# An antibody Fv against a helix-turn-helix transposon-like protein

Target, a helix-turn-helix conjugative transposon-like domain-containing protein from Paenibacillaceae: MEAQNDPRVVPDDEFLTLLHRAKQNDPEAVLQLIELYKGDILRVSKYIHSPAEDAVSDIILEFLELIKEQEDQDK

Starting Fv: VH: EVQLVESGGGVVQPGGSLRLSCAASGFVFIANEMSWIRQAPGKGLEWVSGISVVINLPYYRDSVKGRFTISRDNSRKTLYLQMNSLRAEDTAVYYCARRLTGRGGVSRMDYWGQGTTVTVSS VL: DIVMTQTPLSLPVTPGEPASISCRSNQDLSDDDGDSNLEWYLQKPGQSPRLLIYKASNRASGVPDRFSGSGAGTDFTLRISRVEAEDVGVYYCMQNEYLLYTFGQGTKVDIK

Backbone model:
């Protein structure tokens, strides 16, 4: 199981806990979620035509808004 | 176990429409980017469309832009592909795929559905 | 767009012998962490594609250790150390560093 040798992979149970804390505006949880999505944020920023620094901050704001709109989910 | 089940394929005339669905289970649906990949008969794989979880932004291959619309229903854990103005070159098996996302920068398209067949012919 | 070029396009193999497939990108696929976002897939006859390798060299869950990936930047190789009859199918590389994601043309691996 390749996931056992990949220490960057956060299990779904831990991710859901972090998401719940971020929805309650726990600043540590918010920062952790941004860090977990950093690669995806940067990939999207390269696709958008605006300057990269403006694109990243805009994406982070939209991401945080989307997180707060989501209903809790089980696996 | 992660499962992705596509449906909605069929035979349709040029200019017609179809809506594909991909029912997902066994993972946190809202956390992951989802994609549609197609394969024309006897041809290779072609990524068609995806939808980011980070920003609510759909992406499309130029050949389908304006005709296809990807969407997701997070409460139903279902991905959709609305295909309008269908052409013969859209004939393919369409696969739904999950991209593992938001797990510390490790990302991979690790689960694929069985595919659903779209045939566009007179 | 990012072009992924596979060689060879057809690869006849003898069971028990090694095989290699090359994949080249017209763009550097390295991310900000220095990893190359290149994946390998196998599509066996009549089946959906299955992920073999991600980030150029990491084996996916359940993939036998006879499969290995190597390379970085623009040049990548999938190696099968000892080909088995069940390894027949079409192998694809795919880049996922840049939207829109793109596949190589495929390499059809058949028994001689």
């Amino acid at each position: 199981m390749e996931a056992q040798n990949d220490p960057r992979v956060v299990p779904d149970d831990e991710f859901l806990t972090l998401l719940h804390r971020a929805k309650q505006n726990d600043p540590e949880a918010v920062l952790q979620l941004i860090e977990l999505y950093k690669g995806d944020i940067l990939r999207v920023s390269k696709y958008i035509h605006s300057p990269a620094e403006d694109a990243v901050s805009d994406i982070i704001l939209e991401f945080l808004e989307l997180i707060k709109e989501q209903e809790d989910q089980d696996k | 176990e992660v499962q992705l089940v596509e449906s909605g394929g069929g035979v349709v005339q040029p200019g017609g429409s179809l809506r594909l669905s991909c029912a997902a289970s066994g993972f946190v649906f809202i956390a992951n980017e989802m994609s549609w990949i197609r394969q024309a008969p006897g041809k290779g794989l072609e990524w068609v469309s995806g939808i980011s979880v980070v920003i609510n932004l759909p992406y499309y291959r130029d050949s389908v832009k304006g005709r296809f619309t990807i969407s997701r229903d997070n409460s139903r854990k279902t991905l959709y592909l609305q295909m309008n103005s269908l052409r013969a070159e859209d004939t393919a098996v369409y696969y739904c795929a999950r991209r593992l996302t938001g797990r510390g920068g490790v990302s991979r398209m690790d689960y694929w559905g069985q595919g659903t067949t779209v045939t566009v012919s007179s | 767009d990012i072009v992924m070029t596979q060689t060879p396009l057809s690869l006849p193999v003898t069971p028990g012998e090694p095989a290699s497939i090359s994949c080249r990108s017209n763009q550097d696929l390295s991310d900000d962490d220095g990893d190359s976002n290149l994946e390998w897939y196998l599509q066996k006859p009549g089946q959906s594609p299955r992920l073999l390798i991600y980030k150029a060299s990491n084996r996916a869950s359940g993939v036998p250790d006879r499969f290995s990936g190597s390379g970085a930047g623009t040049d990548f190789t999938l190696r099968i150390s000892r080909v088995e009859a069940e390894d027949v199918g079409v192998y694809y590389c795919m880049q996922n560093e840049y939207l829109l994601y793109t596949f190589g043309q495929g390499t059809k691996v058949d028994i001689k």

The site spans a hydrophobic patch around F15, a helical stretch from E35 to I48, later helix residues such as I59 and L66, and loops near both termini. Binder residues are marked HC (heavy chain) or LC (light chain) and numbered sequentially along each chain, while unmarked residues are the target's.

Every structure and binding outcome here is computed, not measured. Each mutant is built on and compared with the reference, the best design so far.

## The heavy-chain loops around target F15

What happens with HC G104→N in CDR-H3 and LC S61→K in CDR-L2?

Result: Predicted affinity is about the same, so the starting design remains the reference. HC N104 loses the glycine's backbone hydrogen bond to L36, but HC R103 gains one to R8, which may compensate. LC position 61 makes no lasting contact either way.

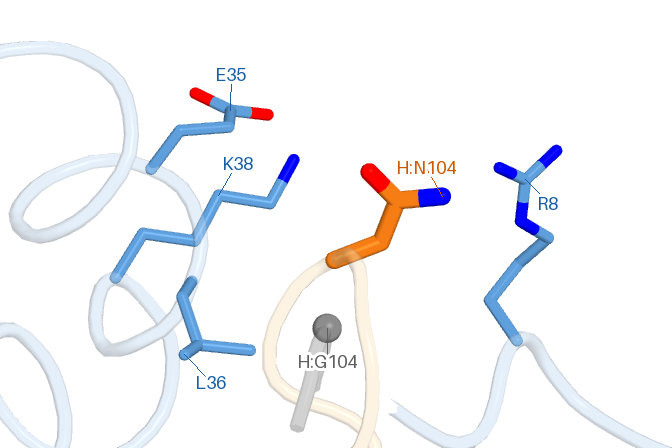
HC G104→N near target R8, E35, L36 and K38, with the old side chain gray, the new one orange and target residues blue. These views use one predicted model apiece and draw its polar contacts as dashes; a bond that most other predictions lack is treated as absent in the text.

How does the design respond to HC I30→F in CDR-H1 and HC I55→L in CDR-H2?

Result: Predicted affinity is higher, and this mutant becomes the reference. HC I30 touched Q70 and Q73, whereas the phenylalanine also reaches F15, L19 and I67. HC L55 keeps I59 and E62 but lets go of V44. Burying a ring among hydrophobic side chains is a plausible source of the gain, though neither change is tested alone.

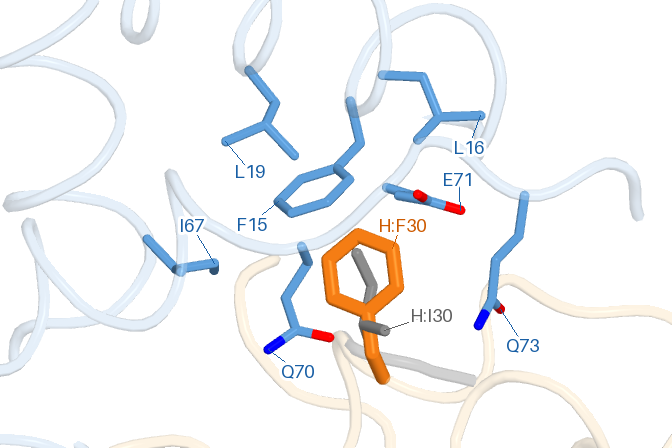
HC I30→F among target F15, L19, I67, Q70 and Q73.

What follows from HC F29→I in CDR-H1 together with HC G102→K in CDR-H3?

Result: The pair gives lower predicted affinity and is dropped. HC position 29 only grazes Q73 in either form. HC K102 lies against V10 and F15 and forms a salt bridge with D12, but HC R103 loses its own bridge to D12 and its hydrogen bond to V10. The lysine seems to displace an interaction rather than add one.

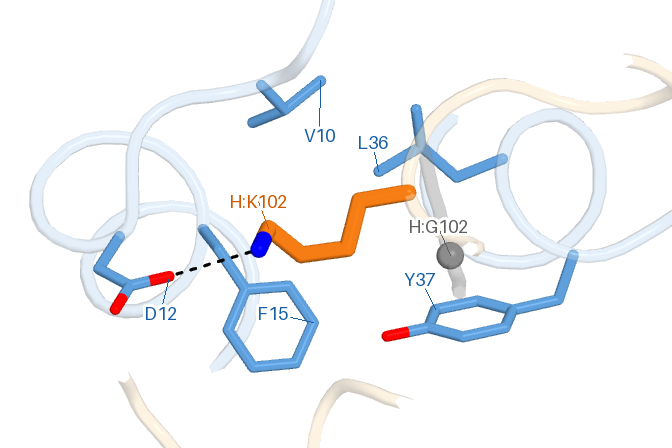
HC G102→K near target V10, D12 and F15.

Where do HC F30→E, LC N58→I in CDR-L2 and LC L99→E in CDR-L3 take the design?

Result: Predicted affinity is far lower, and the reference stands. The pose shifts, and HC E30 retains only Q70, a likely cost of offering charge to a hydrophobic patch. LC E99 hydrogen-bonds to Y47 but no longer rests against R43, while LC I58 picks up D6. Any of the changes could contribute.

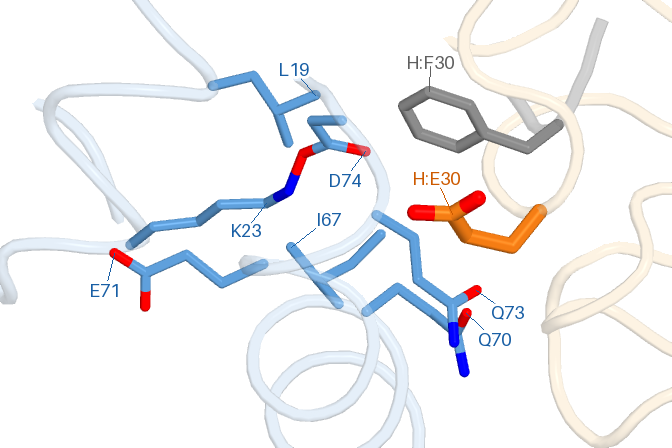
HC F30→E near target L19, I67, Q70 and Q73.

## CDR-H3 and the target's N-terminal loop

What comes of HC T101→I and HC R103→G in CDR-H3, with LC Y98→E in CDR-L3?

Result: This mutant has higher predicted affinity, and all three changes enter the reference. HC position 101 keeps Y37 and trades D40 for F15, a suitable partner for isoleucine. HC G103 gives up the arginine's contacts, including the D12 salt bridge, and bonds backbone to backbone with R8. HC G105 does likewise with E35, while HC G104 releases L36. LC position 98 stays peripheral. A reseated CDR-H3 may explain the gain.

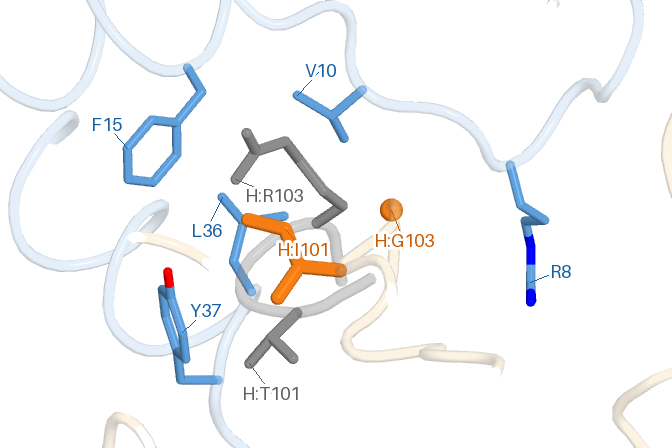
HC R103→G and HC T101→I near target R8, V10, F15 and Y37, with the old binder laid onto the new pose.

How does that loop take HC I101→P, HC G103→I and HC R108→Y?

Result: There is little difference in predicted affinity, so none is kept. HC P101 swaps F15 for L36, and HC I103 preserves the R8 backbone bond while adding packing against R8, V10 and L36. HC Y108 exchanges the D6 salt bridge and R8 contact for Q4 and V9. With the HC G105 bond to E35 also gone, gains and losses may cancel.

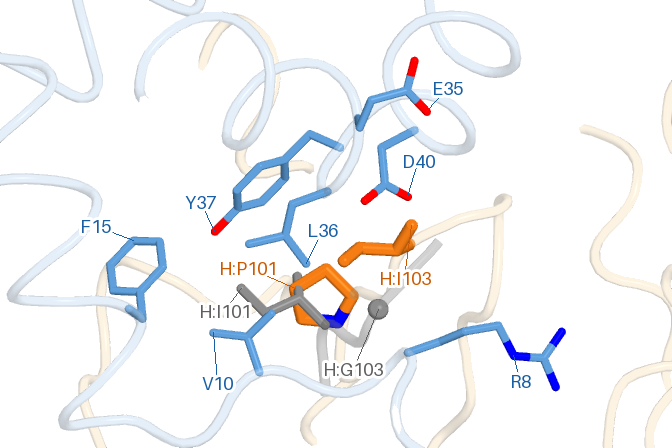
HC G103→I and HC I101→P near target R8, V10, F15, L36 and Y37.

What if HC F30→M accompanies HC G105→N and HC R108→L?

Result: Predicted affinity comes out lower, and the mutant is set aside. HC M30 still covers F15, L19 and Q70, and HC N105 hydrogen-bonds to the backbone of E35, L36 and G39. HC L108 loses D6 and R8 and, unlike the tyrosine, finds no replacement. That loss or the missing ring at HC position 30 could be responsible.

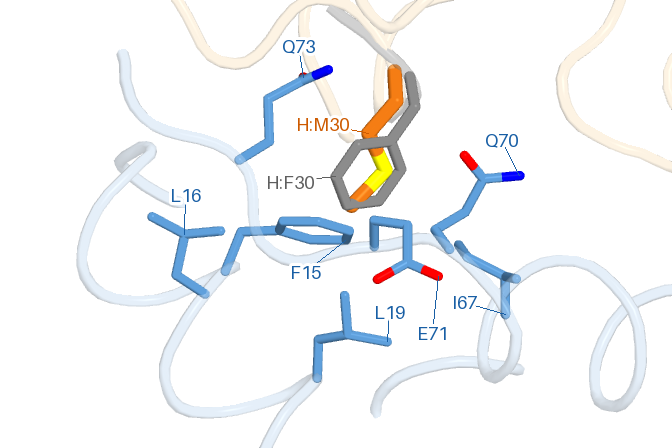
HC F30→M near target F15, L19, Q70 and Q73.

## CDR-H2 and the CDR1 loops

What is the effect of HC F30→L with HC L57→D in CDR-H2?

Result: Lower predicted affinity leaves the reference in place. HC L30 no longer reaches L19. HC L57 lay against V44, Y47 and I48, but the short, charged aspartate holds none of them. Both changes remove hydrophobic packing, which probably explains the decline.

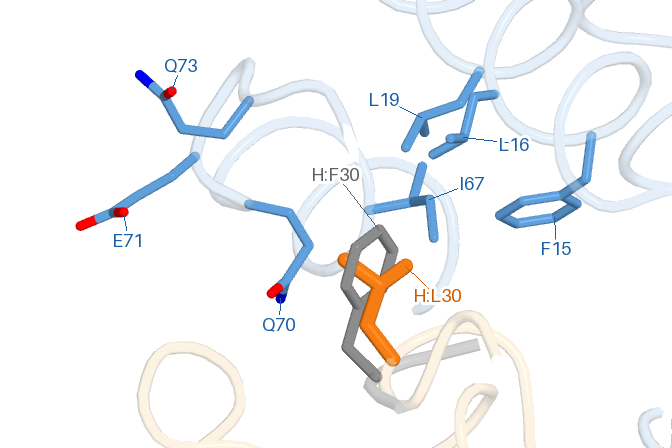
HC F30→L near target F15, L19 and Q70.

How do HC S52→L in CDR-H2 and LC D32→Y in CDR-L1 fare?

Result: Predicted affinity is essentially level, and neither is adopted. HC L52 firms up a glancing contact with D40, and LC Y32 reaches K38 and L42 where the aspartate had no stable partner. LC Y101 loses R43, however, perhaps offsetting the added packing.

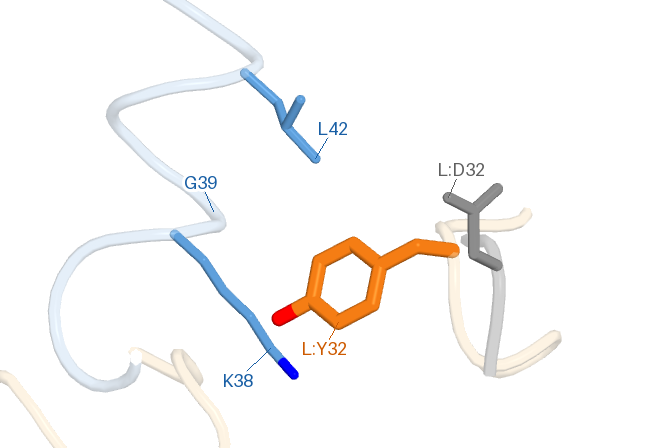
LC D32→Y beside target K38, G39 and L42.

What about HC F27→K and HC V28→Y, neighbours in CDR-H1?

Result: The mutant's predicted affinity is much lower, so it is discarded. HC Y28 keeps the valine's partners D12, F15 and L16, and HC K27 meets D74, which the phenylalanine only brushed. HC I101 loses F15, but the contacts do not explain so large a drop. Losing HC F27 might unsettle the loop itself.

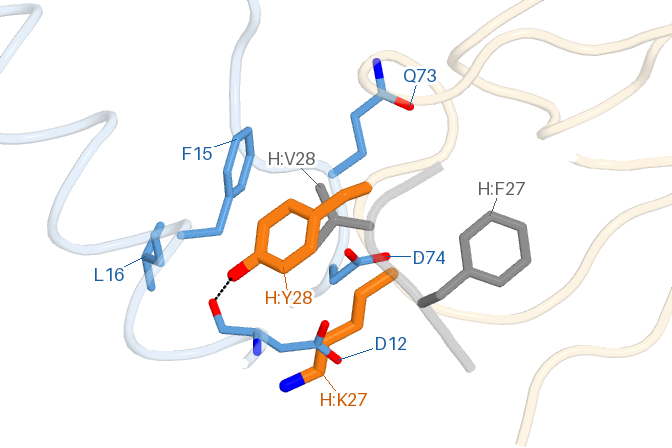
HC V28→Y and HC F27→K near target D12, F15, L16 and D74.

What do HC V54→I in CDR-H2 and HC G103→S do?

Result: They leave predicted affinity roughly unchanged and are not retained. HC I54 adds Y37 and F63 to the valine's D40, I41 and V44, with no evident benefit. HC S103 keeps the R8 backbone bond, as isoleucine did, so that bond does not require glycine.

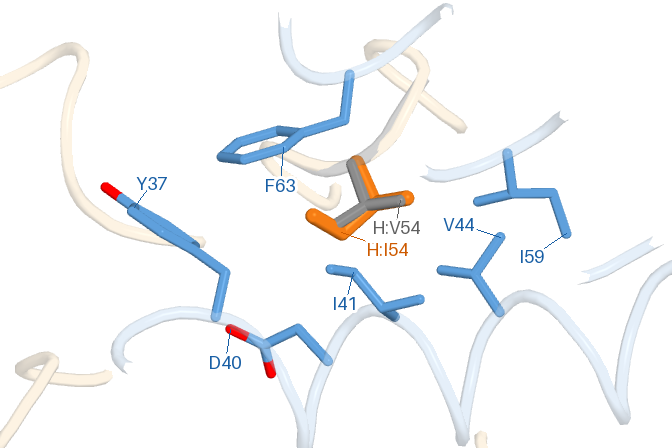
HC V54→I among target Y37, D40, I41, V44 and F63.

## The light chain and the flanks of the site

Where do LC Y54→D in the framework and LC Y101→R in CDR-L3 lead?

Result: Predicted affinity holds steady, as does the reference. LC Y54 hydrogen-bonded to D6, whereas the aspartate bridges to R8 but sits near the negative D6. LC Y101 rested on R43, whereas the arginine bridges to D40 but sits near the positive R43. Each attraction brings a repulsion that may cancel it.

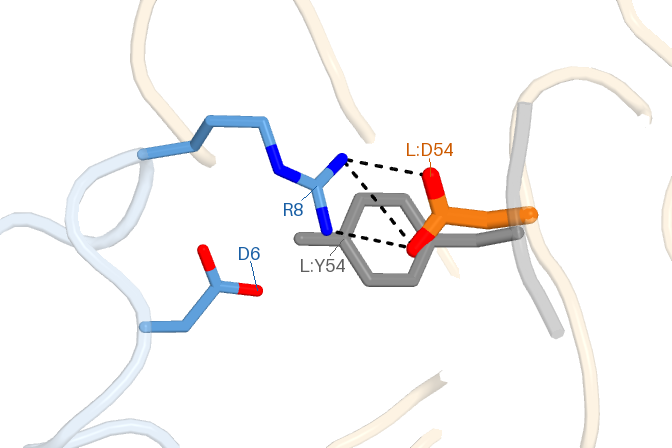
LC Y54→D beside target D6 and R8.

What happens with HC V28→I and, in CDR-H3, HC V106→T?

Result: The mutant is comparable in predicted affinity and is not taken forward. HC I28 still touches D12, F15 and L16, though without the backbone hydrogen bond to D12, and HC T106 still meets R8. Similar branched shapes appear to do the same job.

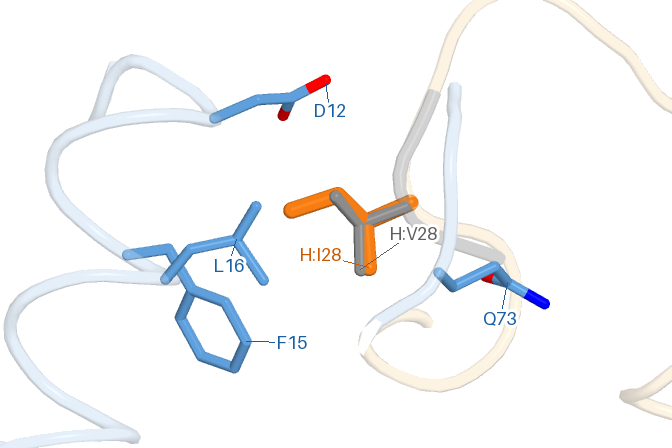
HC V28→I against target D12, F15 and L16.

How does the interface respond to HC Y59→Q in CDR-H2 and LC L99→Y?

Result: No clear shift in predicted affinity appears, and the reference is kept. HC Q59 stays against Y47, and LC Y99 keeps the leucine's R43, V44 and Y47. This surface seems to accept different uncharged side chains that cover it.

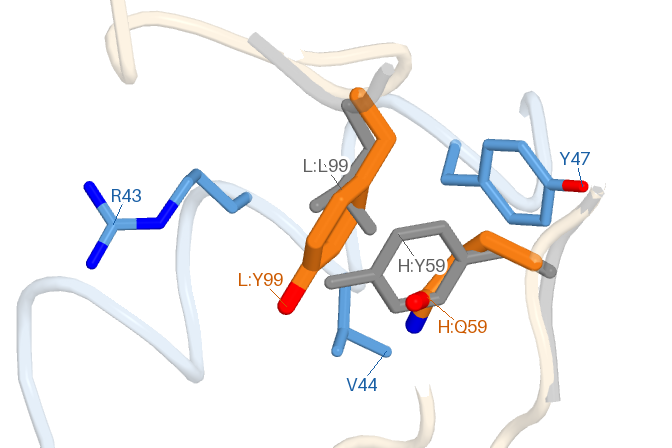
LC L99→Y and HC Y59→Q near target R43, V44 and Y47.

What follows from HC R98→T in CDR-H3, with LC N96→T and LC E98→Q in CDR-L3?

Result: Predicted affinity ends up lower, so these changes are left out. HC position 98 has no persistent target contact in either form, LC T96 keeps the backbone bond to R43, and LC Q98 loses only a faint touch there. Elsewhere, HC V28 loses its hydrogen bond to D12. Direct contacts explain little, so altered loop support is a possibility.

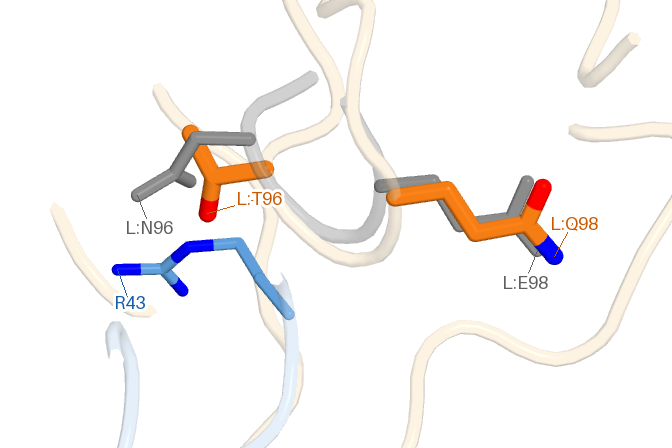
LC N96→T and LC E98→Q near target R43.

## What this target asks of a binder

The best design carries HC I30→F, HC I55→L, HC T101→I, HC R103→G and LC Y98→E. Its modelled interface is confident, and its predicted affinity is higher than the starting design's.

Final Fv: VH: EVQLVESGGGVVQPGGSLRLSCAASGFVFFANEMSWIRQAPGKGLEWVSGISVVLNLPYYRDSVKGRFTISRDNSRKTLYLQMNSLRAEDTAVYYCARRLIGGGGVSRMDYWGQGTTVTVSS VL: DIVMTQTPLSLPVTPGEPASISCRSNQDLSDDDGDSNLEWYLQKPGQSPRLLIYKASNRASGVPDRFSGSGAGTDFTLRISRVEAEDVGVYYCMQNEELLYTFGQGTKVDIK

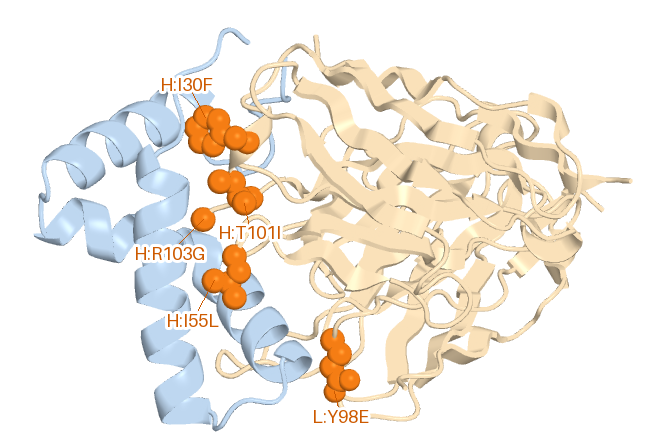
The whole final complex, with the target pale blue, the binder pale orange and side chains that differ from the start as orange spheres.

The predictions favor hydrophobic cover on two patches. Around F15, L16, L19 and Y37, that means phenylalanine at HC 30, valine or isoleucine at HC 28, and isoleucine at HC 101. Around V44, Y47, I48 and I59, it means aliphatic side chains at HC 54, 55 and 57, with leucine or tyrosine at LC 99.

They also favor a CDR-H3 whose backbone pairs with R8 and E35, with a side chain at HC 108 that reaches the target's N-terminal segment. Since most changes came in groups, these preferences are inferences.

The models argue against acidic residues on the hydrophobic patches, and against new charges that compete for a partner or land beside a like charge. They also suggest caution with HC F27 and HC R98, which may support their loops while making little or no contact with the target.